The binder covers a broad surface of a bacterial N-acetyltransferase, taking in several strands, the helices beside them and a series of loops. This surface offers aromatic and aliphatic side chains for packing, charged groups for salt bridges, and backbone atoms for hydrogen bonds.

The target sequence is: MKFGNVNIRPFTENDILNKVRWINDCENNKFLHYELPLDEDKTRAWFHKNKDRADRYDAIIEYDRNPVGVIGLLSIVDGRAEYYITLGESRYRGKGIARDASILLLKYAFDELDLLEVYLYTEVDNIPAQKLFEKCGFVKHRLDKNSAVNRGTLVDRFYYSITASEFRENSKGK

The starting design, a 74-residue minibinder, is: SSFDFDDLSEEEIQELMEILQELISIVIEKLESDDNDDESREQLEELLEILVEMLQPLQFPRNQNGGGVIFVVV

The predicted pose of the binder on its target:
Amino acid sequence: MKFGNVNIRPFTENDILNKVRWINDCENNKFLHYELPLDEDKTRAWFHKNKDRADRYDAIIEYDRNPVGVIGLLSIVDGRAEYYITLGESRYRGKGIARDASILLLKYAFDELDLLEVYLYTEVDNIPAQKLFEKCGFVKHRLDKNSAVNRGTLVDRFYYSITASEFRENSKGK
Amino acid sequence: SSFDFDDLSEEEIQELMEILQELISIVIEKLESDDNDDESREQLEELLEILVEMLQPLQFPRNQNGGGVIFVVV
Repeated sequence: MKFGNVNIRPFTENDILNKVRWINDCENNKFLHYELPLDEDKTRAWFHKNKDRADRYDAIIEYDRNPVGVIGLLSIVDGRAEYYITLGESRYRGKGIARDASILLLKYAFDELDLLEVYLYTEVDNIPAQKLFEKCGFVKHRLDKNSAVNRGTLVDRFYYSITASEFRENSKGK
Repeated sequence: SSFDFDDLSEEEIQELMEILQELISIVIEKLESDDNDDESREQLEELLEILVEMLQPLQFPRNQNGGGVIFVVV
């Protein structure tokens, strides 16, 4: 799937080293809820155990054919899925890549998978992510206090979602 | 290692997380009230630490290959 210089493609075993490097980078992982640091062998084992699951879609963001991040859908069930994204390469910031990749993922979710709604959770302090989601048309619905743990500490998260109808309305020429 | 959830289904993990989140909410509400003596407050704080320690690793299985919404630098 392409949108200008941005495309997304399925995650493969060859992408594991980049994912591990991106997630373990302290510039990227402040708001990530992984068991840090990620271990390559554990990640490879998880990939092989889970690669054929139909309830998720894991993808690589490419910019001019360079892998720059991960994006995907979790918990695909009953017409809904949870979205995730991480840009791993700081030199590609400020180019609209995350927004373009998100639009491609939402198009896949709504047009290929026929989902009705895509949702996400983000920490209240993750302001850059909130700006991204709002530019993509996600709507902030509620504050979920003390709903996750990051580095041993309870954190508050916002819940966002976008429906297929909202996405299609936003995609009409303005 | 310290909490091994490999035998739990994703549905069972999600259900356990929801229970822990509710218990944490209850304990925090009690700690924020003025009704606690020093011993009760200490016991509630210790319970909260245990609940947090149980909740954190349950998040990891979903996240091993890209769970949750993650930091984005625009």

The binder meets the target with two helices and a C-terminal tail that begins at its own Asn65. All structures and outcomes described here are computed rather than measured, and real binding may differ. Each trial makes substitutions in the template, meaning the best design so far, and is compared with it.

In trial 1, the predicted outcome of V72I and V73N for engagement of the target is essentially no change. Both positions lie in the binder's tail. Val73 originally rests against target Arg93; in the variant, Ile72 takes over that contact and Asn73 only grazes target Gly94. One contact seems to replace the other, and the starting design remains the template.

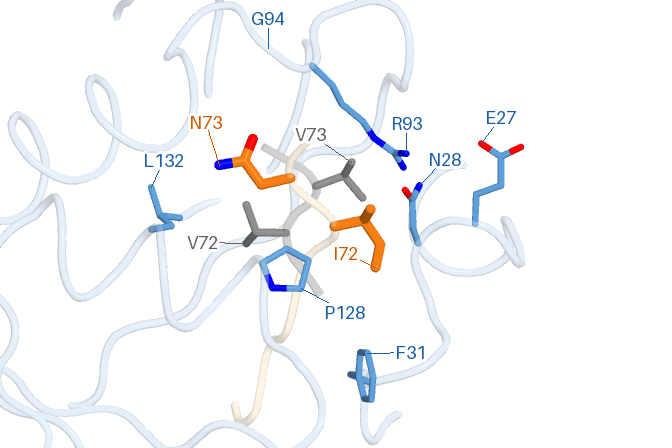
V72I and V73N near target Arg93, Gly94 and Leu132, with old side chains in gray, new ones in orange and target residues in blue. Each close-up shows one of several predicted models, with close polar atoms joined by dashes; some don't hold up in repeat predictions, and the text doesn't count them.

In the F60I, N63Q and N65L variant of trial 2, predicted recognition of the target is poorer. In the binder's second helix, Ile60 keeps contact with target Glu35 but loses Tyr34, while Gln63 trades target His33 and Tyr34 for a backbone hydrogen bond to Arg56. The binder's Leu65 still touches target Lys19, but its nonpolar side chain cannot reproduce asparagine's hydrogen bonds to Lys19 and Asp58. Any of these losses could contribute, and the substitutions are dropped.

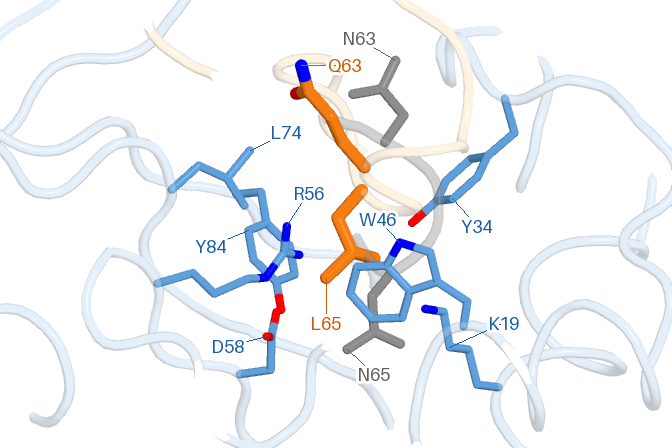
N65L and N63Q among target Lys19, Tyr34, Arg56 and Asp58, with the old binder laid onto the new pose.

Binding-wise, the E10I, I24V and G66N variant of trial 3 is predicted to be impaired. In the binder's first helix, Ile10 lacks the charge for a salt bridge with target Arg53, although Val24 still reaches target Leu154. In the tail, Asn66 loses glycine's backbone hydrogen bond to target Tyr34, and neighboring Asn65 loses a bond to target Lys19. Glycine may allow a turn that suits asparagine less well. The template stands.

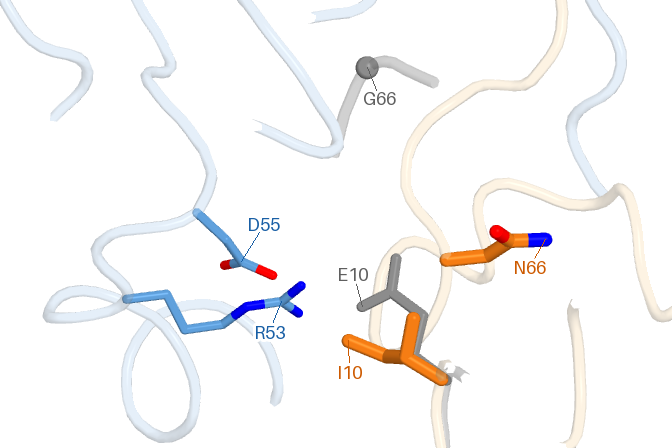
G66N and E10I with target Arg53 and Asp55, the old binder superimposed on the new pose.

As a variant of the template, the combination of I24L, Q64I and G68I in trial 4 is expected to be a weaker binder. Its Leu24 preserves the contact with target Leu154, and Ile68 only brushes target Thr86. The clearest change is at binder position 64, where glutamine lies against target Trp46 and bonds through its backbone to Lys19, whereas isoleucine finds no steady partner. The binder's Asn63 also loses its bond to target His33. Nothing is carried forward.

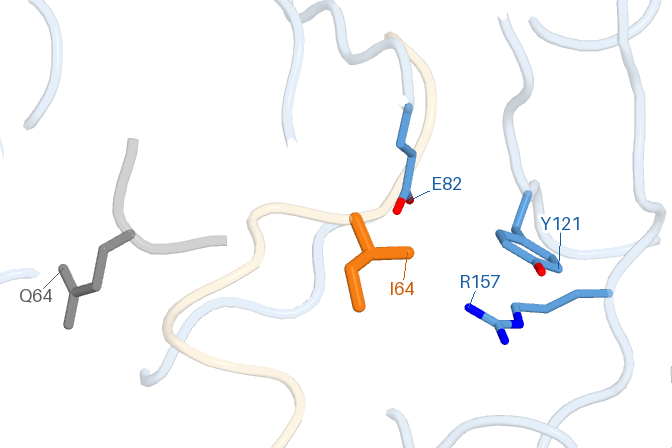
Q64I with target Glu82, Tyr121 and Arg157, the old binder laid onto the new pose.

Predicted affinity for the Q21R, I70G and F71Q variant of trial 5 goes up. The binder's Arg21 keeps the hydrogen bond to the backbone of target Ser147 and adds packing there, despite the like charge of target Arg157 nearby. In the tail, position 70 gives up close packing with target Leu32 and Thr86, and position 71 with Asn28 and Phe31, while binder Gly67 gains a backbone bond to target Tyr34. A less bulky tail may settle more easily, though its effect cannot be separated from that of Arg21. This variant becomes the template.

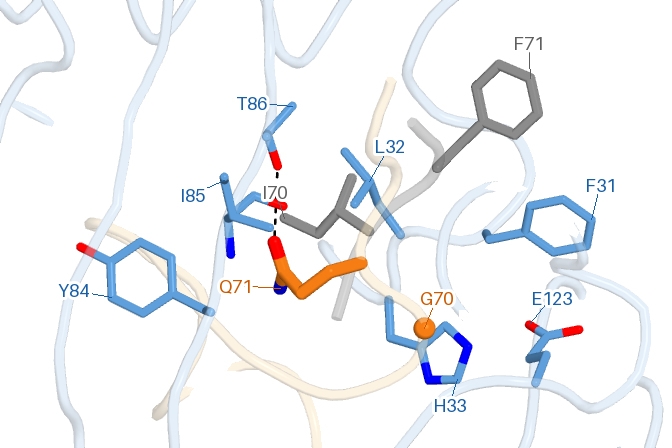
F71Q and I70G near target Phe31, Leu32, Ile85 and Thr86, with the old binder overlaid on the new pose.

In trial 6, the computed outcome of Q56K and F60V for engagement of the target is a loss. The binder's Lys56 still lies against target Val149 but lacks glutamine's hydrogen bond to the Gly152 backbone. Its Val60 scarcely reaches target Glu35, where the phenylalanine ring spans His33, Tyr34 and Glu35. The tail suffers too, with Asn65 leaving target Trp46 and Gly67 losing its bond to target Tyr34. Neither substitution is kept.

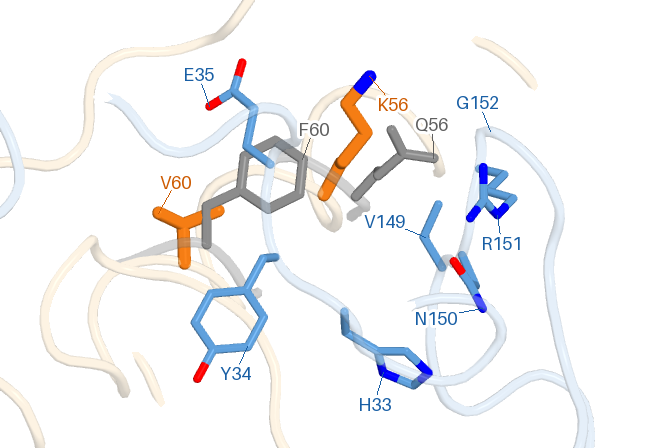
F60V and Q56K beside target His33 to Glu35 and Val149 to Gly152.

In the V52I, L55A and V74A variant of trial 7, modelled recognition of the target is poorer. The binder's Ile52 adds target Gly152 to its contacts with Val149 and Leu154, and its Ala74 settles against target Arg93. Shortening binder Leu55 to alanine, however, nearly removes its contact with target Val149. That lost hydrophobic cover may outweigh the gains, and the template is unchanged.

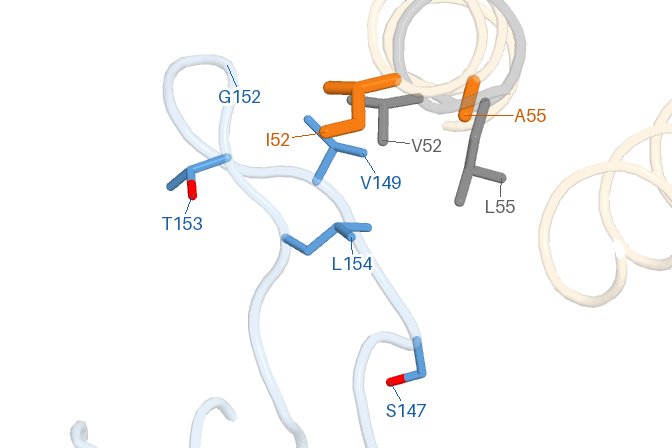
V52I and L55A near target Val149, Gly152 and Leu154.

Binding-wise, the Q56E and V73N variant of trial 8 is predicted to be improved. The binder's Glu56 has glutamine's reach, and its carboxylate accepts hydrogen bonds from the backbone of target Arg151 as well as Gly152. Binder Val73, which in this template only skims target Ile85, gives way to an asparagine resting on target Arg93. V73N was part of a neutral pair in trial 1, but in a different tail, so either substitution may matter here. Both enter the template.

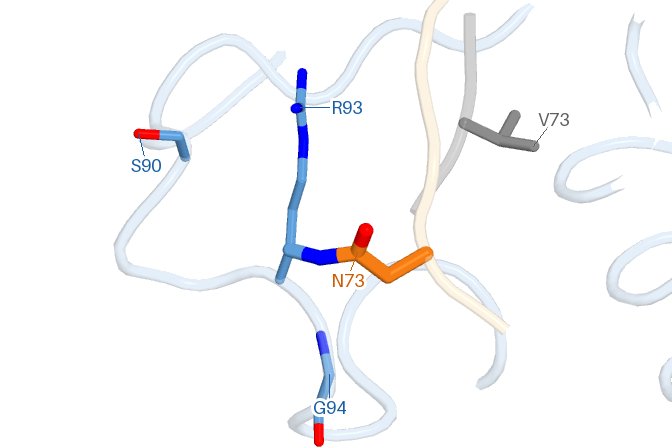
V73N near target Ser90, Arg93 and Gly94, with the old binder laid onto the new pose.

As a variant of the template, the combination of E56D, F60V and Q64N in trial 9 is expected to be a far weaker binder. Its Asp56 keeps the charge but, one methylene shorter, loses the bonds to target Arg151 and Gly152, suggesting that reach matters. Binder Val60 again gives up target His33 and Tyr34, while Asn64 preserves glutamine's contacts. New contacts from binder Gln71 to target Asn28 and Arg93 do not compensate, and the template stands.

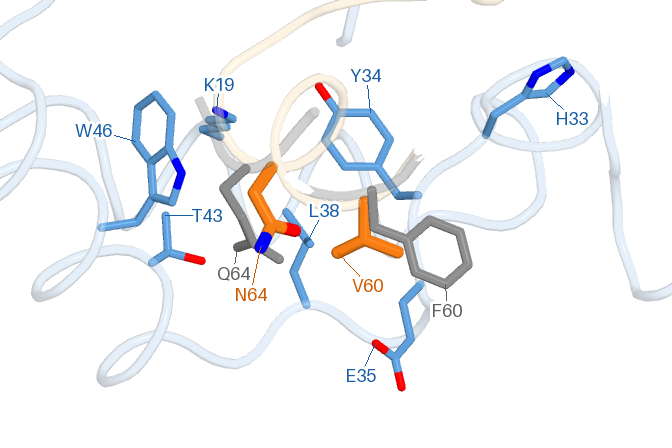
Q64N and F60V with target Lys19, His33, Tyr34, Glu35 and Trp46.

Predicted affinity for the I28Y, L48W and R62A variant of trial 10 goes down sharply. The variant cannot be placed on the target with confidence, so only the old contacts offer clues. Alanine cannot supply binder Arg62's salt bridge with target Glu82 or its hydrogen bond to Ser75. Large rings at binder positions 28 and 48, formerly near target Asn146 and Leu154, might also disturb the helices. The variant is set aside.

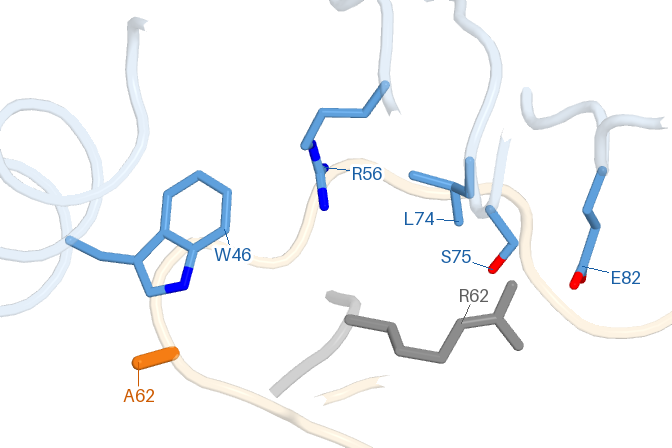
R62A near target Ser75 and Glu82, with the variant laid onto the earlier design's pose.

In trial 11, the predicted outcome of F60M and N65R for engagement of the target is a loss. The binder's flexible Met60 makes only glancing contact with target Glu35. Its Arg65 remains against target Trp46 but forfeits the hydrogen bonds to Lys19 and brings a positive charge up to target Arg56, which is probably unfavorable. Bonds from binder Arg62 to target Ser75 and from binder Gly67 to target Tyr34 also disappear. The template is retained.

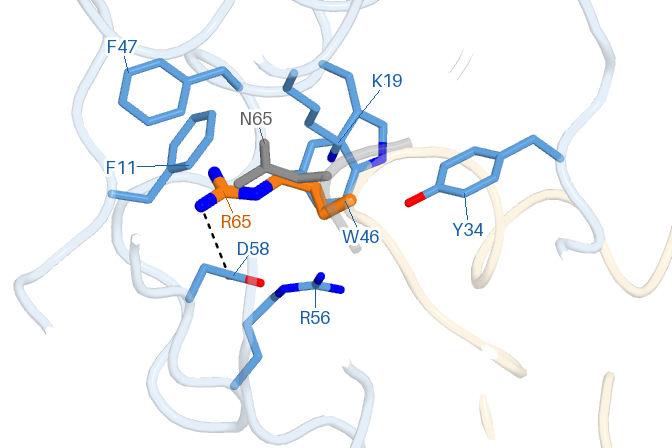
N65R among target Lys19, Trp46, Arg56 and Asp58.

In the E56R, N63L and G70K variant of trial 12, computed recognition of the target is far poorer. Binder Arg56 loses the bonds to target Arg151 and Gly152, and binder Leu63 leaves target His33 and Tyr34 for Trp46. The tail's Lys70 forms a salt bridge with target Glu82 in place of glycine's backbone pairing with Ile85. The binder shifts, and its Arg62 loses target Glu82 and Ser75, so the new salt bridge seems to come at the expense of an existing one. All three substitutions are dropped.

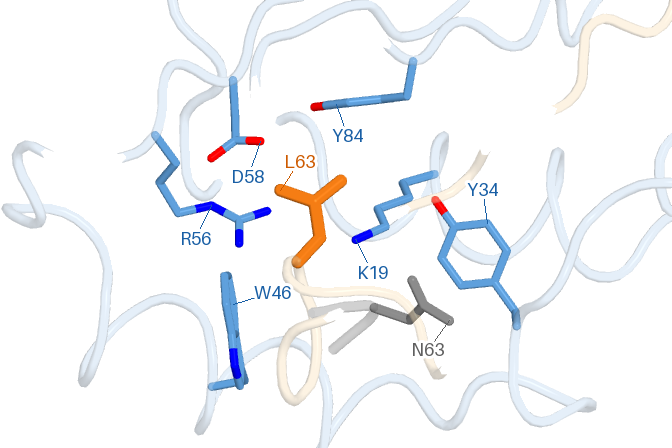
N63L near target Tyr34, Trp46 and Arg56, with the old binder superimposed on the new pose.

Binding-wise, the D6Q, P61F and N73Y variant of trial 13 is predicted to be improved. Where binder Asn73 rests only on target Arg93, tyrosine also lies against Glu27 and Leu87 through Ser90 and hydrogen bonds to Asn28, a good match between a polar aromatic residue and a largely polar site. Binder Gln14, Gly66 and Gly68 gain bonds to target Ser75, Arg56 and Ile85, respectively, although binder Glu56 and Gly66 lose theirs to target Arg151 and Tyr34. The new Gln6 and Phe61 make little or no contact, but removing a helical proline could reshape the backbone, so tyrosine cannot take sole credit. This variant becomes the template.

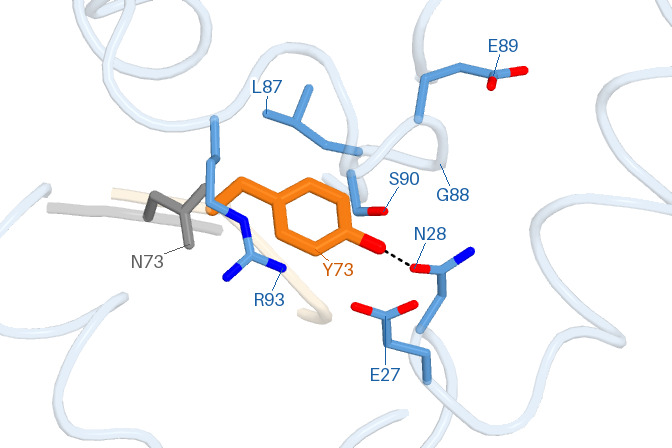
N73Y among target Glu27, Asn28, Leu87 to Ser90 and Arg93.

As a variant of the template, the combination of F60Y, V72I and Y73N in trial 14 is expected to be a weaker binder. Its Tyr60 keeps phenylalanine's contacts, and Ile72 exchanges target Pro128 for Ile85. Binder Asn73 falls back on target Arg93 alone, and the tail loses backbone bonds to target Arg56, Ile85 and Asn126. This supports a role for the ring at position 73 without isolating it. The template stands.

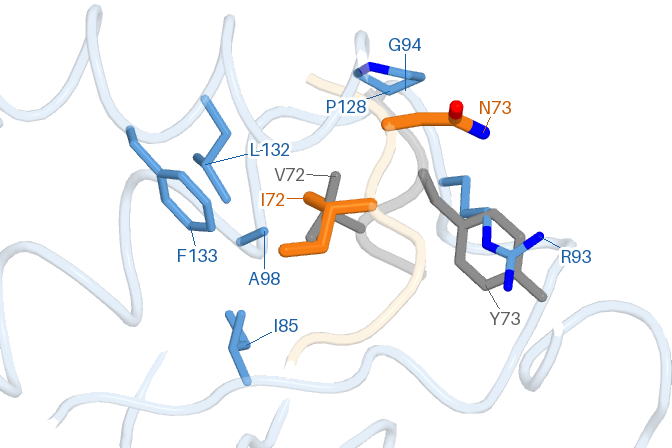
Y73N and V72I near target Ile85, Arg93, Pro128 and Leu132.

Predicted affinity for the F60Y, V69F and V72I variant of trial 15 goes down. Binder Tyr60 again keeps its contacts. The tail's Val69 fits against target Thr122 and Phe133, but the larger phenylalanine lies instead against His33, Tyr121 and Arg157. Binder Ile72 leaves target Pro128, Ala129 and Leu132, and the tail loses bonds to target Ile85, Leu87 and Asn28. Extra bulk may displace the tail, and the substitutions are not kept.

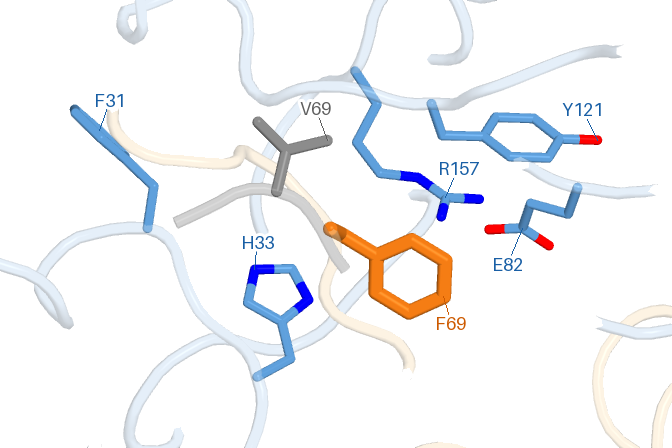
V69F near target His33, Tyr121 and Arg157, with the old binder laid onto the new pose.

The best design overall is that of trial 13, which differs from the start by D6Q, Q21R, Q56E, P61F, I70G, F71Q and V73Y. It is predicted to bind far better than the starting design, and its interface is modelled with confidence.

Its sequence is: SSFDFQDLSEEEIQELMEILRELISIVIEKLESDDNDDESREQLEELLEILVEMLEPLQFFRNQNGGGVGQVYV

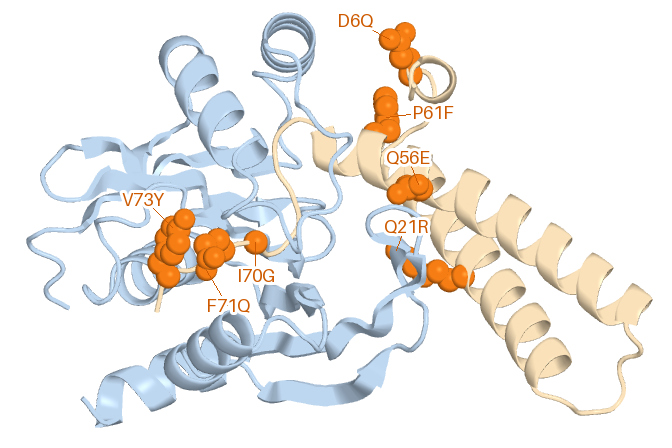
The whole final complex, with the target in pale blue, the binder in pale orange and side chains that differ from the start as orange spheres.

Because substitutions always came in groups, the preferences of single positions are inferences. In the binder's helices, the predictions favor aliphatic side chains at 24, 52 and 55 over target Val149 and Leu154, and at 56 a hydrogen bond acceptor, such as glutamate, long enough to reach the backbone of target Gly152. They favor binder Glu10 and Arg62 opposite target Arg53 and Glu82, and phenylalanine at 60 across target His33 to Glu35. Every variant replacing that phenylalanine fares worse, including those with tyrosine, whose unchanged contacts do not explain the loss. Asparagines at binder positions 63 and 65 supply hydrogen bonds to target His33 and Lys19, with Gln64 between them resting on target Trp46.

In the binder's tail, the predictions favor glycines at 66 to 68 and 70, whose backbone bonds directly to the target, glutamine at 71 beside target Asn28, compact valines at 69 and 72 against target Phe133 and Leu132, and tyrosine at 73 between target Asn28 and Arg93. They disfavor added bulk at the tail's glycines and at 69, positive charge at 56, 65 or 70, and hydrophobic replacements for the polar residues at 62 to 65.